Target: Acyl-coenzyme A thioesterase THEM4 (from Bacteria); sequence: MTGLLPGYKKCFFCGPATGGLALELRHADGTVFCEFTANQKYQGFDGVMHGGIVAGILDEVMWWALFTETKIITATSKMEVEFRRPIISGETYRAKGQVLRLVHGTYEVSGLIEDASGHACAKAHGFYRKTKGFTIEDIIRYLDFRGVSPEVRALFRLTEKEHA
Binder, starting design: RSFFYDFTNLPSLRRSLREYLETGGPEDEEIRRKAEELLRDMEKSPEAFRKARRFLLRQMAERLDRQ

In silico complex, binder last:
Amino acid sequence: MTGLLPGYKKCFFCGPATGGLALELRHADGTVFCEFTANQKYQGFDGVMHGGIVAGILDEVMWWALFTETKIITATSKMEVEFRRPIISGETYRAKGQVLRLVHGTYEVSGLIEDASGHACAKAHGFYRKTKGFTIEDIIRYLDFRGVSPEVRALFRLTEKEHA
Amino acid sequence: RSFFYDFTNLPSLRRSLREYLETGGPEDEEIRRKAEELLRDMEKSPEAFRKARRFLLRQMAERLDRQ
């Protein structure tokens, strides 16, 4: 098992104490994922998770997939989401993100939410561009590293200069 | 030239790693040799594929970070 990623302390999605989703994201083999149980307090239509929350979960796994693979601080410039199956309160799902390609300075990342049977419930294609003026040091103070493995912690201690 | 690298699957990564080598991407000979080794080995196992993928992702990220 690789390990738990830190969450932003004040993020509605991955922050542990914001009253939001408190997603626990993990990294393994170039993929970021989390398992979650849908909660009715995030519903749009009765018993069905709001599409905006679905998009937010996808953005989380995609952004972290890109950061863990590249160490680049990016911002989302575009996201396309295909909603295929409703996400039902009380049921368990798995969200995944993986970097696809780099095209003219824009990273393309895939996102997917599957049900327990492996059926795609939502798919995303995200576009991310490097932000200027932000460093890893700038974001560290906003992250919660409790339970985070030494391997993952090392992502935040490396400078832009790498040892051979 | 256009800056296009695809890490999705074996054929795409092979093409991207070859293009990286052919366009003078490696900064020095040690990096070139490593890239050539990874290209040779990437089809041998899932682990070898992932190693080549991570290498190219990191090289491209470092270049972008330097501007």

Every structure and binding effect described here is a computed estimate, not a measurement, and only experiments could confirm it.

## Loop residue 6 and helix residue 64

What happens to binding of the target when the binder carries D6Y and L64Y together? The starting design is the incumbent.

Result: Binding probably deteriorates, by a large margin, so the incumbent stays. In the incumbent, the binder's Asp6 forms a salt bridge with the target's Arg101, while Leu64, on the third helix, packs against the target's Ile72 and Tyr107. With both edits, the model finds no placement it can trust. Tyr6 has no negative charge to offer Arg101, which may contribute, but the two edits are not separated.

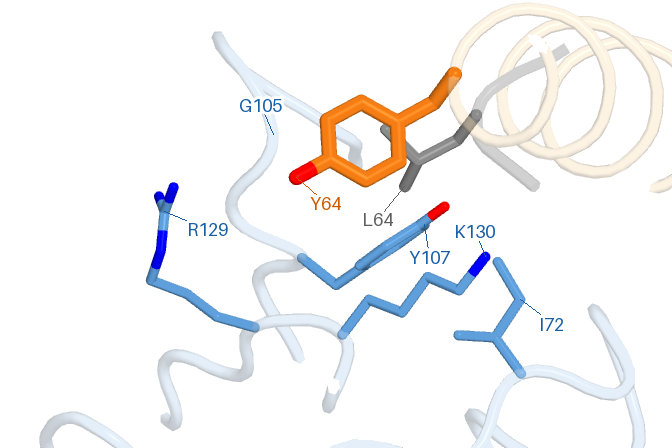
Close-up of the binder edit L64Y, with the old side chain in gray, the new one in orange, and target residues including Ile72, Tyr107 and Lys130 in blue. Here and below, any dashes link polar atoms that lie close in one sampled model; the description keeps to bonds found in a majority of the models.

## Loop residue 3

Would F3L disrupt binding to the target?

Result: No, predicted binding looks undisturbed, and the incumbent is kept. Phe3 sits in the binder's N-terminal loop, where its backbone hydrogen-bonds with the backbone of the target's His104. Leu3 keeps that bond and also packs on His104. The shared contact runs through the backbone, which probably explains why the side chain matters little.

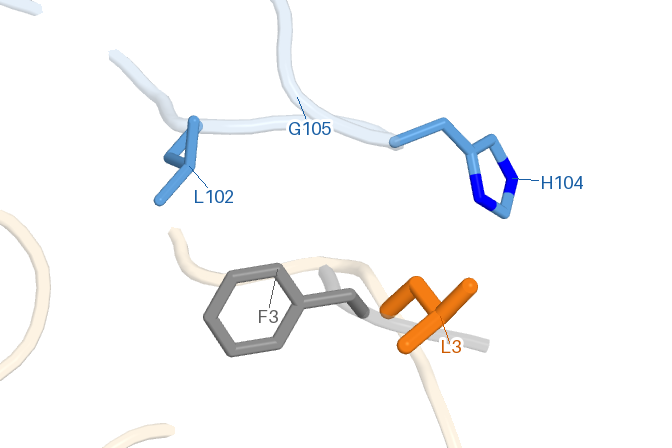
Close-up of the binder edit F3L near the target's Leu102, His104 and Gly105.

## Helix residue 53

Briefly: R53H and binding?

Result: Predicted to impair it, severely; the incumbent stays. Arg53, on the binder's third helix, does two jobs: its side chain forms a salt bridge with the target's Glu69 and a hydrogen bond to the backbone of Val99. For His53, no reliable pose emerges. Histidine is shorter and mostly uncharged at neutral pH, so it is probably a poor partner for Glu69.

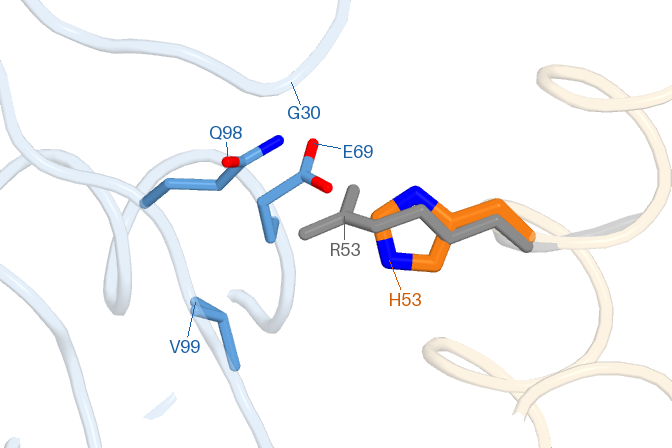
Close-up of the binder edit R53H, laid onto the earlier design's pose, with the target's Gly30, Glu69, Gln98 and Val99.

## Helix residue 57

Does L57F leave binding intact?

Result: No, it is predicted to impair binding badly, and the incumbent holds. Leu57 lies one helical turn along from Arg53 and packs on the target's Glu69 and Val99. The model cannot settle on a position for the Phe57 design. Phenylalanine is just as greasy but bulkier, so size is the likelier problem.

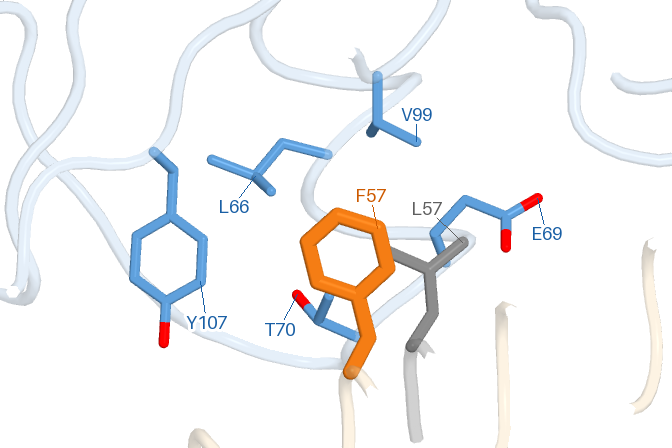
Close-up of the binder edit L57F, with target residues including Glu69, Thr70 and Val99.

## Helix residue 61

Is the A61Q variant predicted to strengthen or weaken binding to the target?

Result: Predicted to weaken it, and by a lot; the incumbent remains. Ala61 is a small residue on the third helix, packed on the target's Thr70 and Ile72. With Gln61, the predicted complex is too uncertain to read. Glutamine is longer and polar, and there may be no room for it here.

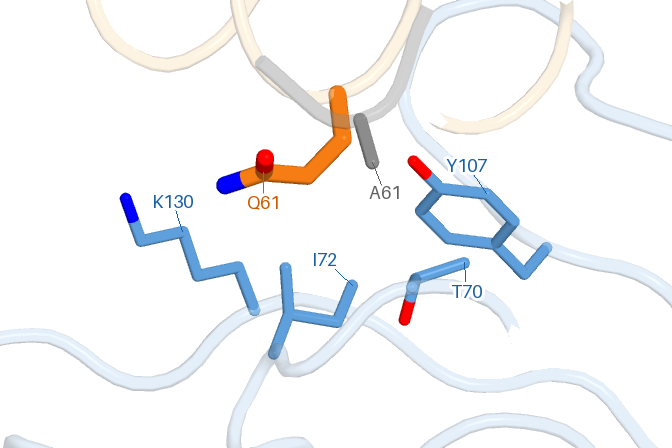
Close-up of the binder edit A61Q, with the target's Thr70, Ile72, Tyr107 and Lys130.

## Helix residues 50 and 58

What happens to binding of the target when the binder carries R50F and R58L?

Result: Binding probably deteriorates, though this is a plain loss rather than a collapse. The incumbent stays. Phe50 still packs on the target's Asp29, as Arg50 does. Arg58 sits near the target's Lys71, like charge beside like, whereas Leu58 packs on Thr70. Elsewhere, the binder's Arg54 gains a salt bridge with Glu69 and a hydrogen bond to the backbone of Thr68, while Thr8 trades its hydrogen bond to the backbone of Leu100 for packing on that residue. These contacts do not explain the loss.

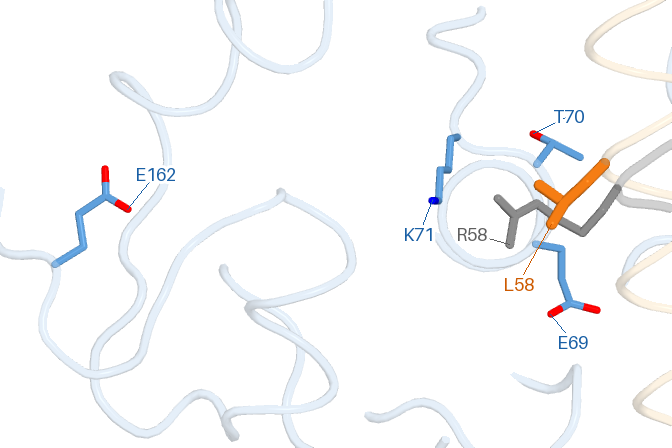
Close-up of the binder edit R58L, with the target's Glu69, Thr70, Lys71 and Glu162.

## Residues 2, 54 and 57

Would S2H, R54N and L57K together disrupt binding to the target?

Result: Yes, binding is predicted to be strongly disrupted, and the incumbent is retained. Ser2 makes only slight contact with the target's His104, and Arg54 has no steady contact, but Leu57 packs on Glu69 and Val99. No dependable pose is found for the triple variant. Lys57 puts a charge where a greasy side chain met Val99, a plausible cause, though the edits came as a set.

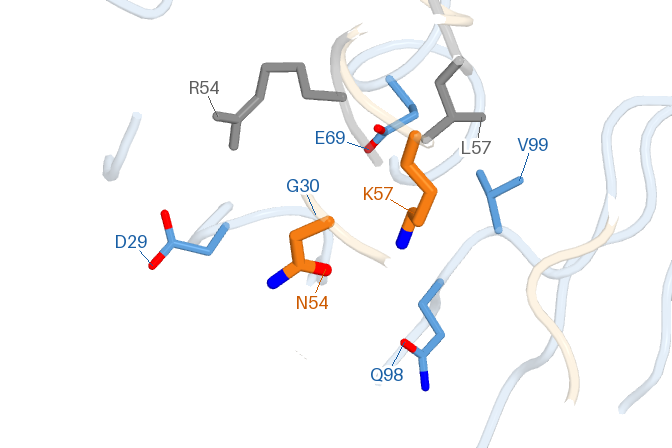
Close-up of the binder edits L57K and R54N, with target residues including Asp29, Glu69 and Val99.

## Helix residue 60

Briefly: M60L and binding?

Result: Predicted to improve it, by a large margin. M60L is carried forward, and this design becomes the incumbent. Met60, on the third helix, only grazes the target's Leu102 and Tyr107; Leu60 packs firmly on Leu102. Phe7 also gains packing on Val99, and Thr8 now packs on Leu100 instead of hydrogen-bonding to its backbone. The gain probably comes from more nonpolar contact.

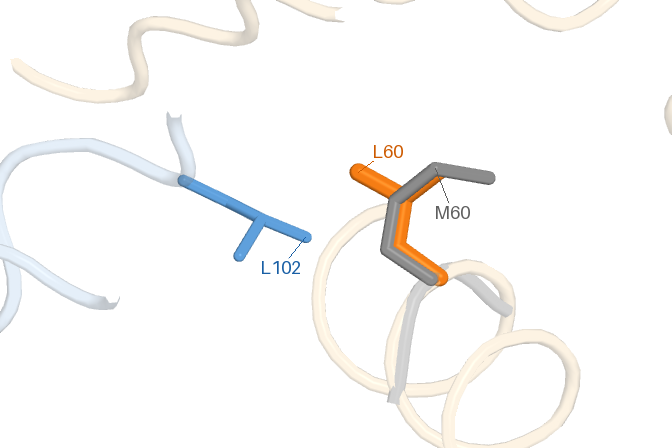
Close-up of the binder edit M60L beside the target's Leu102.

## Residues 3 and 65

Does the pair F3H and D65N leave binding intact?

Result: Yes, essentially untouched, by prediction; the incumbent stays. His3 keeps the backbone-to-backbone bond with the target's His104. At the end of the third helix, Asp65 has a salt bridge with Lys130 and a hydrogen bond from its own backbone to that residue. Asn65 keeps only faint contact with Ile72 and Lys130. The contacts do not show why losing so much costs so little.

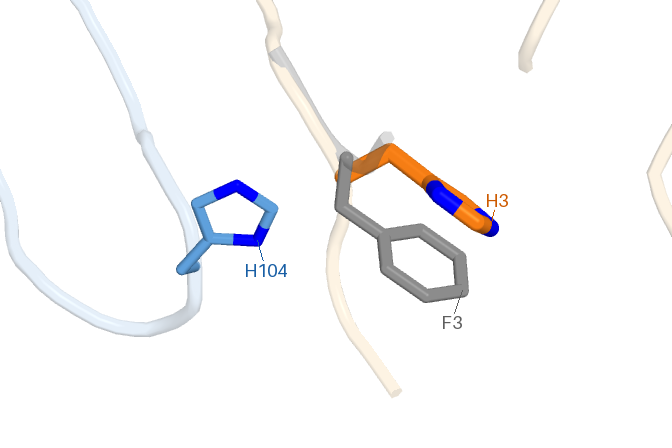
Close-up of the binder edit F3H beside the target's His104.

## Residues 5, 7 and 64

Is the variant with Y5W, F7L and L64Y predicted to strengthen or weaken binding to the target?

Result: Predicted to weaken it greatly, so the incumbent stands. Tyr5 packs on the target's Leu102 and bonds with it backbone to backbone. Phe7 does the same with Leu100 and also packs on Val99, Arg101 and Leu102. Leu64 covers Ile72 and Tyr107. The variant's pose cannot be trusted. Leu7 offers less surface than Phe7, which may hurt, but no edit can be singled out.

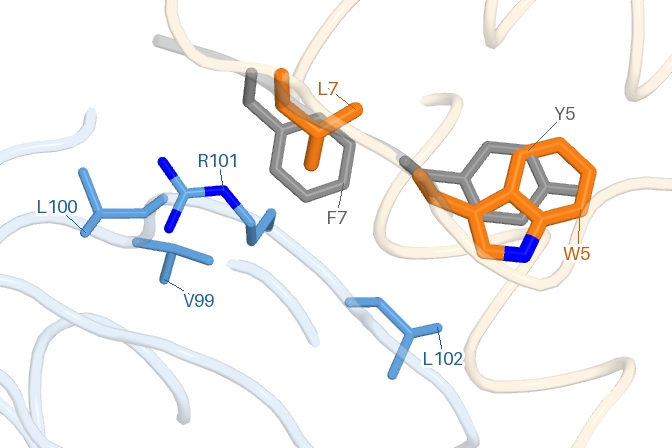
Close-up of the binder edits F7L and Y5W, with the target's Val99, Leu100, Arg101 and Leu102.

## Residues 5, 57 and 60

What happens to binding of the target when the binder carries Y5E, L57I and L60I?

Result: Binding probably deteriorates sharply, and the incumbent is unchanged. Before the edits, Tyr5 and Leu60 both pack on the target's Leu102, and Leu57 on Glu69 and Val99. Afterwards, the interface is not confidently modelled. Glu5 sets a negative charge against greasy Leu102, a likely handicap, though the isoleucines may share the blame.

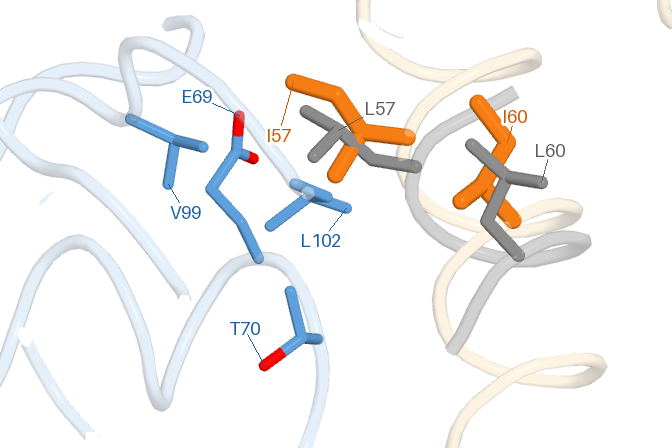
Close-up of the binder edits L57I and L60I, with the target's Glu69, Thr70, Val99 and Leu102.

## Loop residue 4

Would F4T disrupt binding to the target?

Result: No, binding looks undisturbed in the prediction, and the incumbent is kept. Phe4, in the N-terminal loop, packs on the target's Arg101 and Val103, and Thr4 still packs on both. The large ring is apparently not needed to keep these contacts.

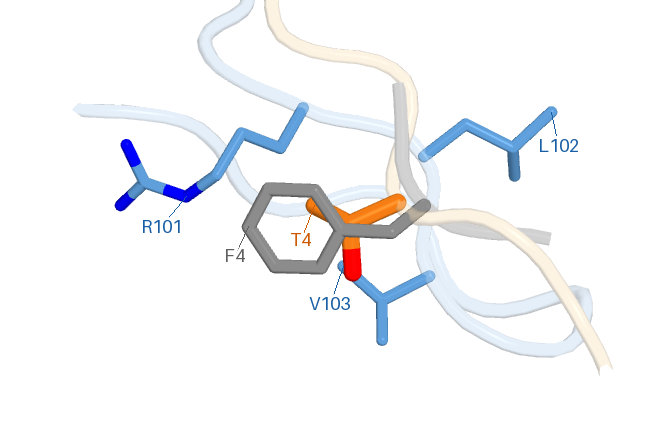
Close-up of the binder edit F4T, with the target's Arg101, Leu102 and Val103.

## Residues 8, 60 and 65

Briefly: T8S, L60M and D65E together, and binding?

Result: Predicted to impair it, heavily; the incumbent stays. Ser8 still packs on the target's Leu100 and Met60 on Leu102. Glu65 keeps the salt bridge with Lys130 and adds packing on Ile72, but loses its backbone's hydrogen bond to Lys130. Phe7 no longer packs on Val99. L60M undoes an edit that brought a large predicted gain by itself, so it may account for much of the loss.

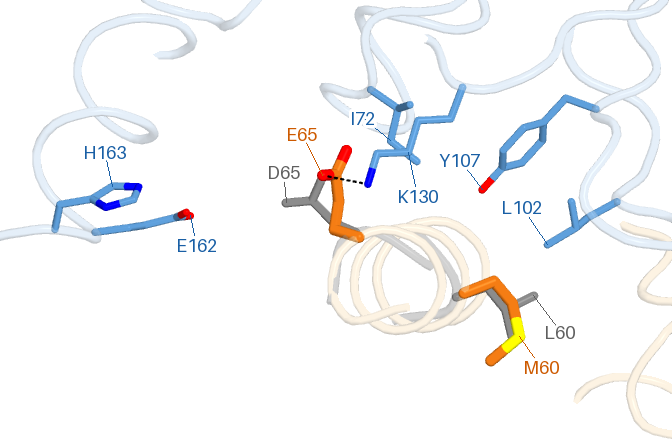
Close-up of the binder edits D65E and L60M, with target residues including Ile72, Leu102 and Lys130.

## Loop residues 5 and 8

Does the pair Y5L and T8V leave binding intact?

Result: No, it is predicted to impair binding severely, and the incumbent remains. Tyr5 packs on the target's Leu102 and shares a backbone bond with it, while Thr8 packs on Leu100. The edited loop has no credible modelled position. Leu5 lacks tyrosine's aromatic ring, which may matter, but T8V is not ruled out.

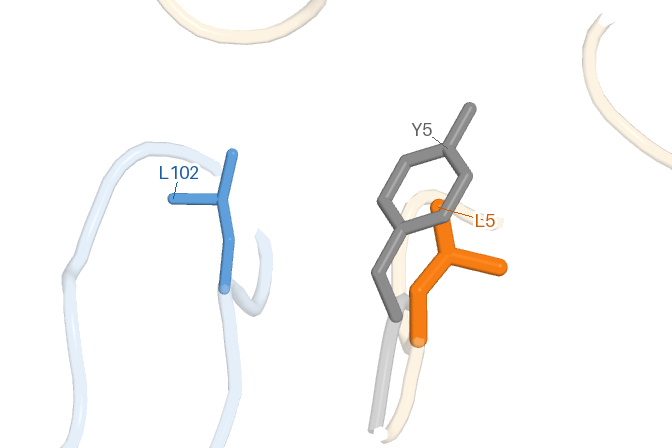
Close-up of the binder edit Y5L beside the target's Leu102.

## Loop residue 7

Is the F7N variant predicted to strengthen or weaken binding to the target?

Result: Predicted to weaken it, by a wide margin; the incumbent holds. Phe7 packs along the target's Val99, Leu100, Arg101 and Leu102, and its backbone bonds with that of Leu100. With Asn7, the complex is no longer confidently predicted. A small polar side chain probably cannot replace a large greasy one, and here the edit stands alone.

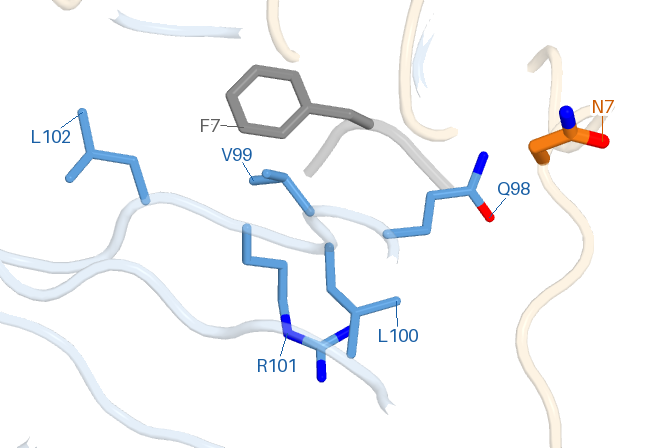
Close-up of the binder edit F7N, laid onto the earlier design's pose, with target residues including Val99, Leu100 and Leu102.

## Residues 7, 54 and 57

What happens to binding of the target when the binder carries F7L, R54Y and L57F?

Result: Binding probably deteriorates, again by a large step, so the incumbent stays. Phe7 and Leu57 both pack on the target's Val99, among other residues, while Arg54 only brushes Asp29. No firm pose survives the edits. L57F was predicted to be very damaging by itself in the starting design, so its bulk is a likely contributor here.

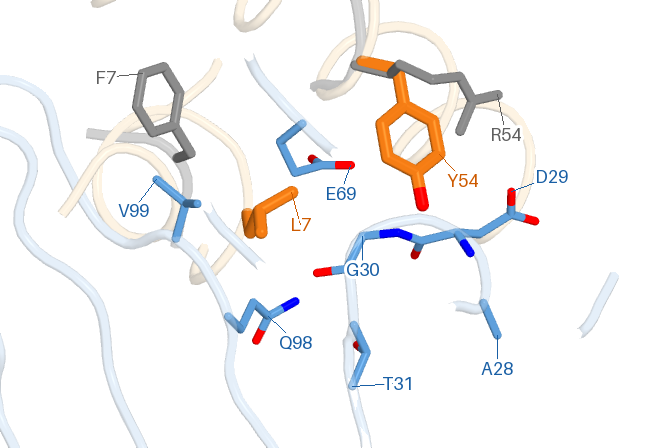
Close-up of the binder edits F7L and R54Y, laid onto the earlier design's pose, with target residues including Asp29, Glu69 and Val99.

## Helix residues 61, 64 and 65

Would A61G, L64M and D65N together disrupt binding to the target?

Result: No, the set is predicted to enhance binding, a plain gain. All three edits are carried forward in the new incumbent. Gly61 touches the target only lightly. Met64 keeps Leu64's packing on Ile72 and Tyr107 and adds Leu102 and Lys130. Asn65 gives up the salt bridge with Lys130, but its side chain hydrogen-bonds to the backbone of Lys71. Methionine's long, flexible side chain may help, though the three edits are not separated.

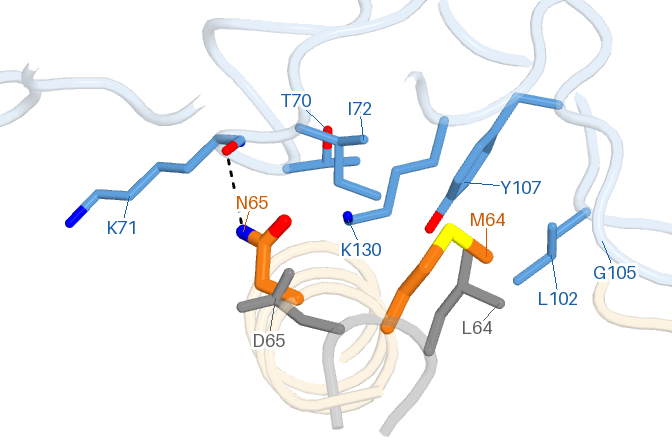
Close-up of the binder edits L64M and D65N, with target residues including Lys71, Ile72, Leu102 and Lys130.

## Loop residue 3 again

Briefly: F3H and binding?

Result: No real effect predicted, and the incumbent is kept. As with Phe3, the backbone of His3 bonds with that of the target's His104. Tested alone, this edit again suggests that the side chain at position 3 has little influence.

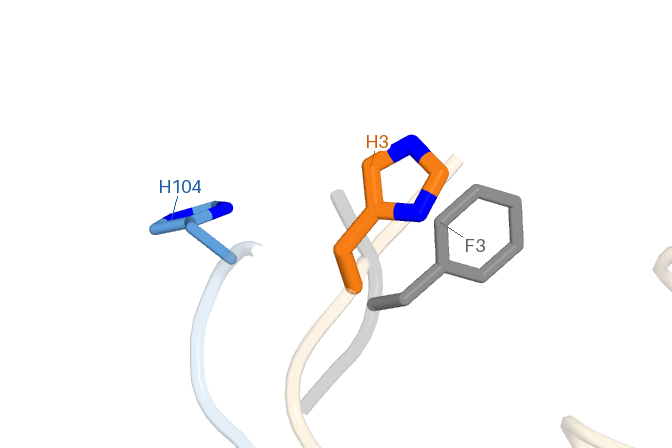
Close-up of the binder edit F3H beside the target's His104, in the later design.

## Loop residues 1 and 4

Does the pair R1N and F4T leave binding intact?

Result: Yes, and it is predicted to improve it, plainly. Both edits are carried forward. Asn1 lightly touches the target's His104, where Arg1 had no steady contact. Thr4 packs on Arg101 and Val103, where Phe4 packed only on Val103. Yet Phe3 loses its backbone bond with His104, and Leu60 its packing on Leu102. The contacts do not clearly account for the gain, and F4T alone was neutral in an earlier incumbent.

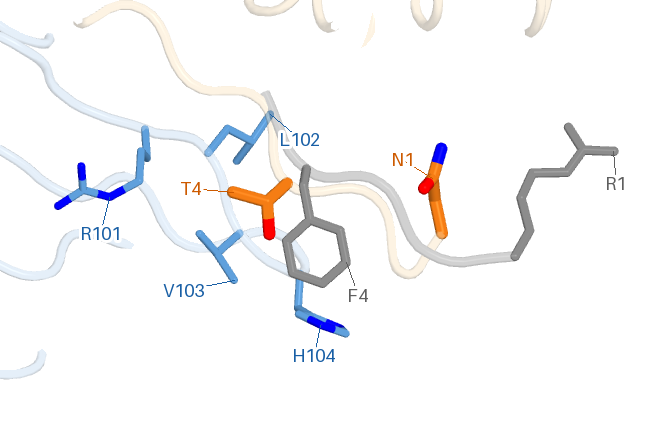
Close-up of the binder edits F4T and R1N, with the target's Arg101, Leu102, Val103 and His104.

## The best design

This last incumbent is the overall best, with binding predicted to be far better than the starting design's. It carries R1N, F4T, M60L, A61G, L64M and D65N.

Final design: NSFTYDFTNLPSLRRSLREYLETGGPEDEEIRRKAEELLRDMEKSPEAFRKARRFLLRQLGERMNRQ

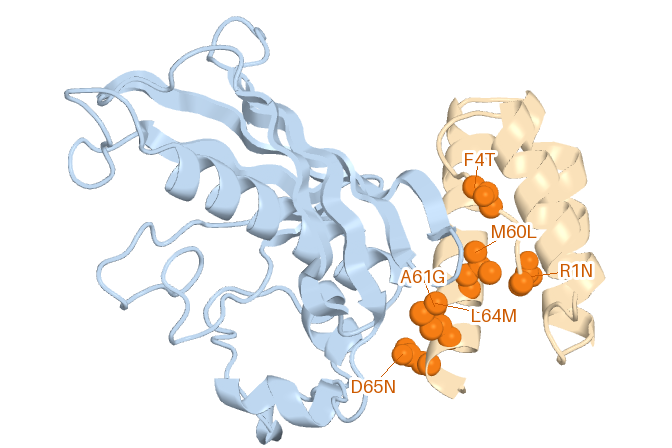
The whole final complex, with the target in pale blue, the binder in pale orange, and the side chains that differ from the start as orange spheres.

## What this target wants from a binder

The predictions favor a binder loop lying along the target's Val99 to Val103 strand. Position 7 wants a large aromatic: asparagine alone is predicted to be very costly, and leucine appears only in failing groups. Position 5 seems to want tyrosine, since tryptophan, glutamate and leucine all fail, though always alongside other edits. Asp6 pairs with the target's Arg101 and is best kept, on thinner evidence. Positions 3 and 4 are forgiving.

On the third helix, the predictions favor arginine at position 53, facing Glu69, and leucine at 57, where phenylalanine alone is too much and isoleucine and lysine fail in company. Leucine suits position 60. Position 61 should stay small: glutamine fails alone, while glycine sits in an improved set. Position 64 favors a flexible greasy side chain such as methionine, and tyrosine there appears only in failing groups. Position 65 accepts asparagine, so its salt bridge with Lys130 seems dispensable.

What to avoid, then, is extra bulk at positions 57 and 61, polar replacements for Phe7, and the loss of Arg53's charge.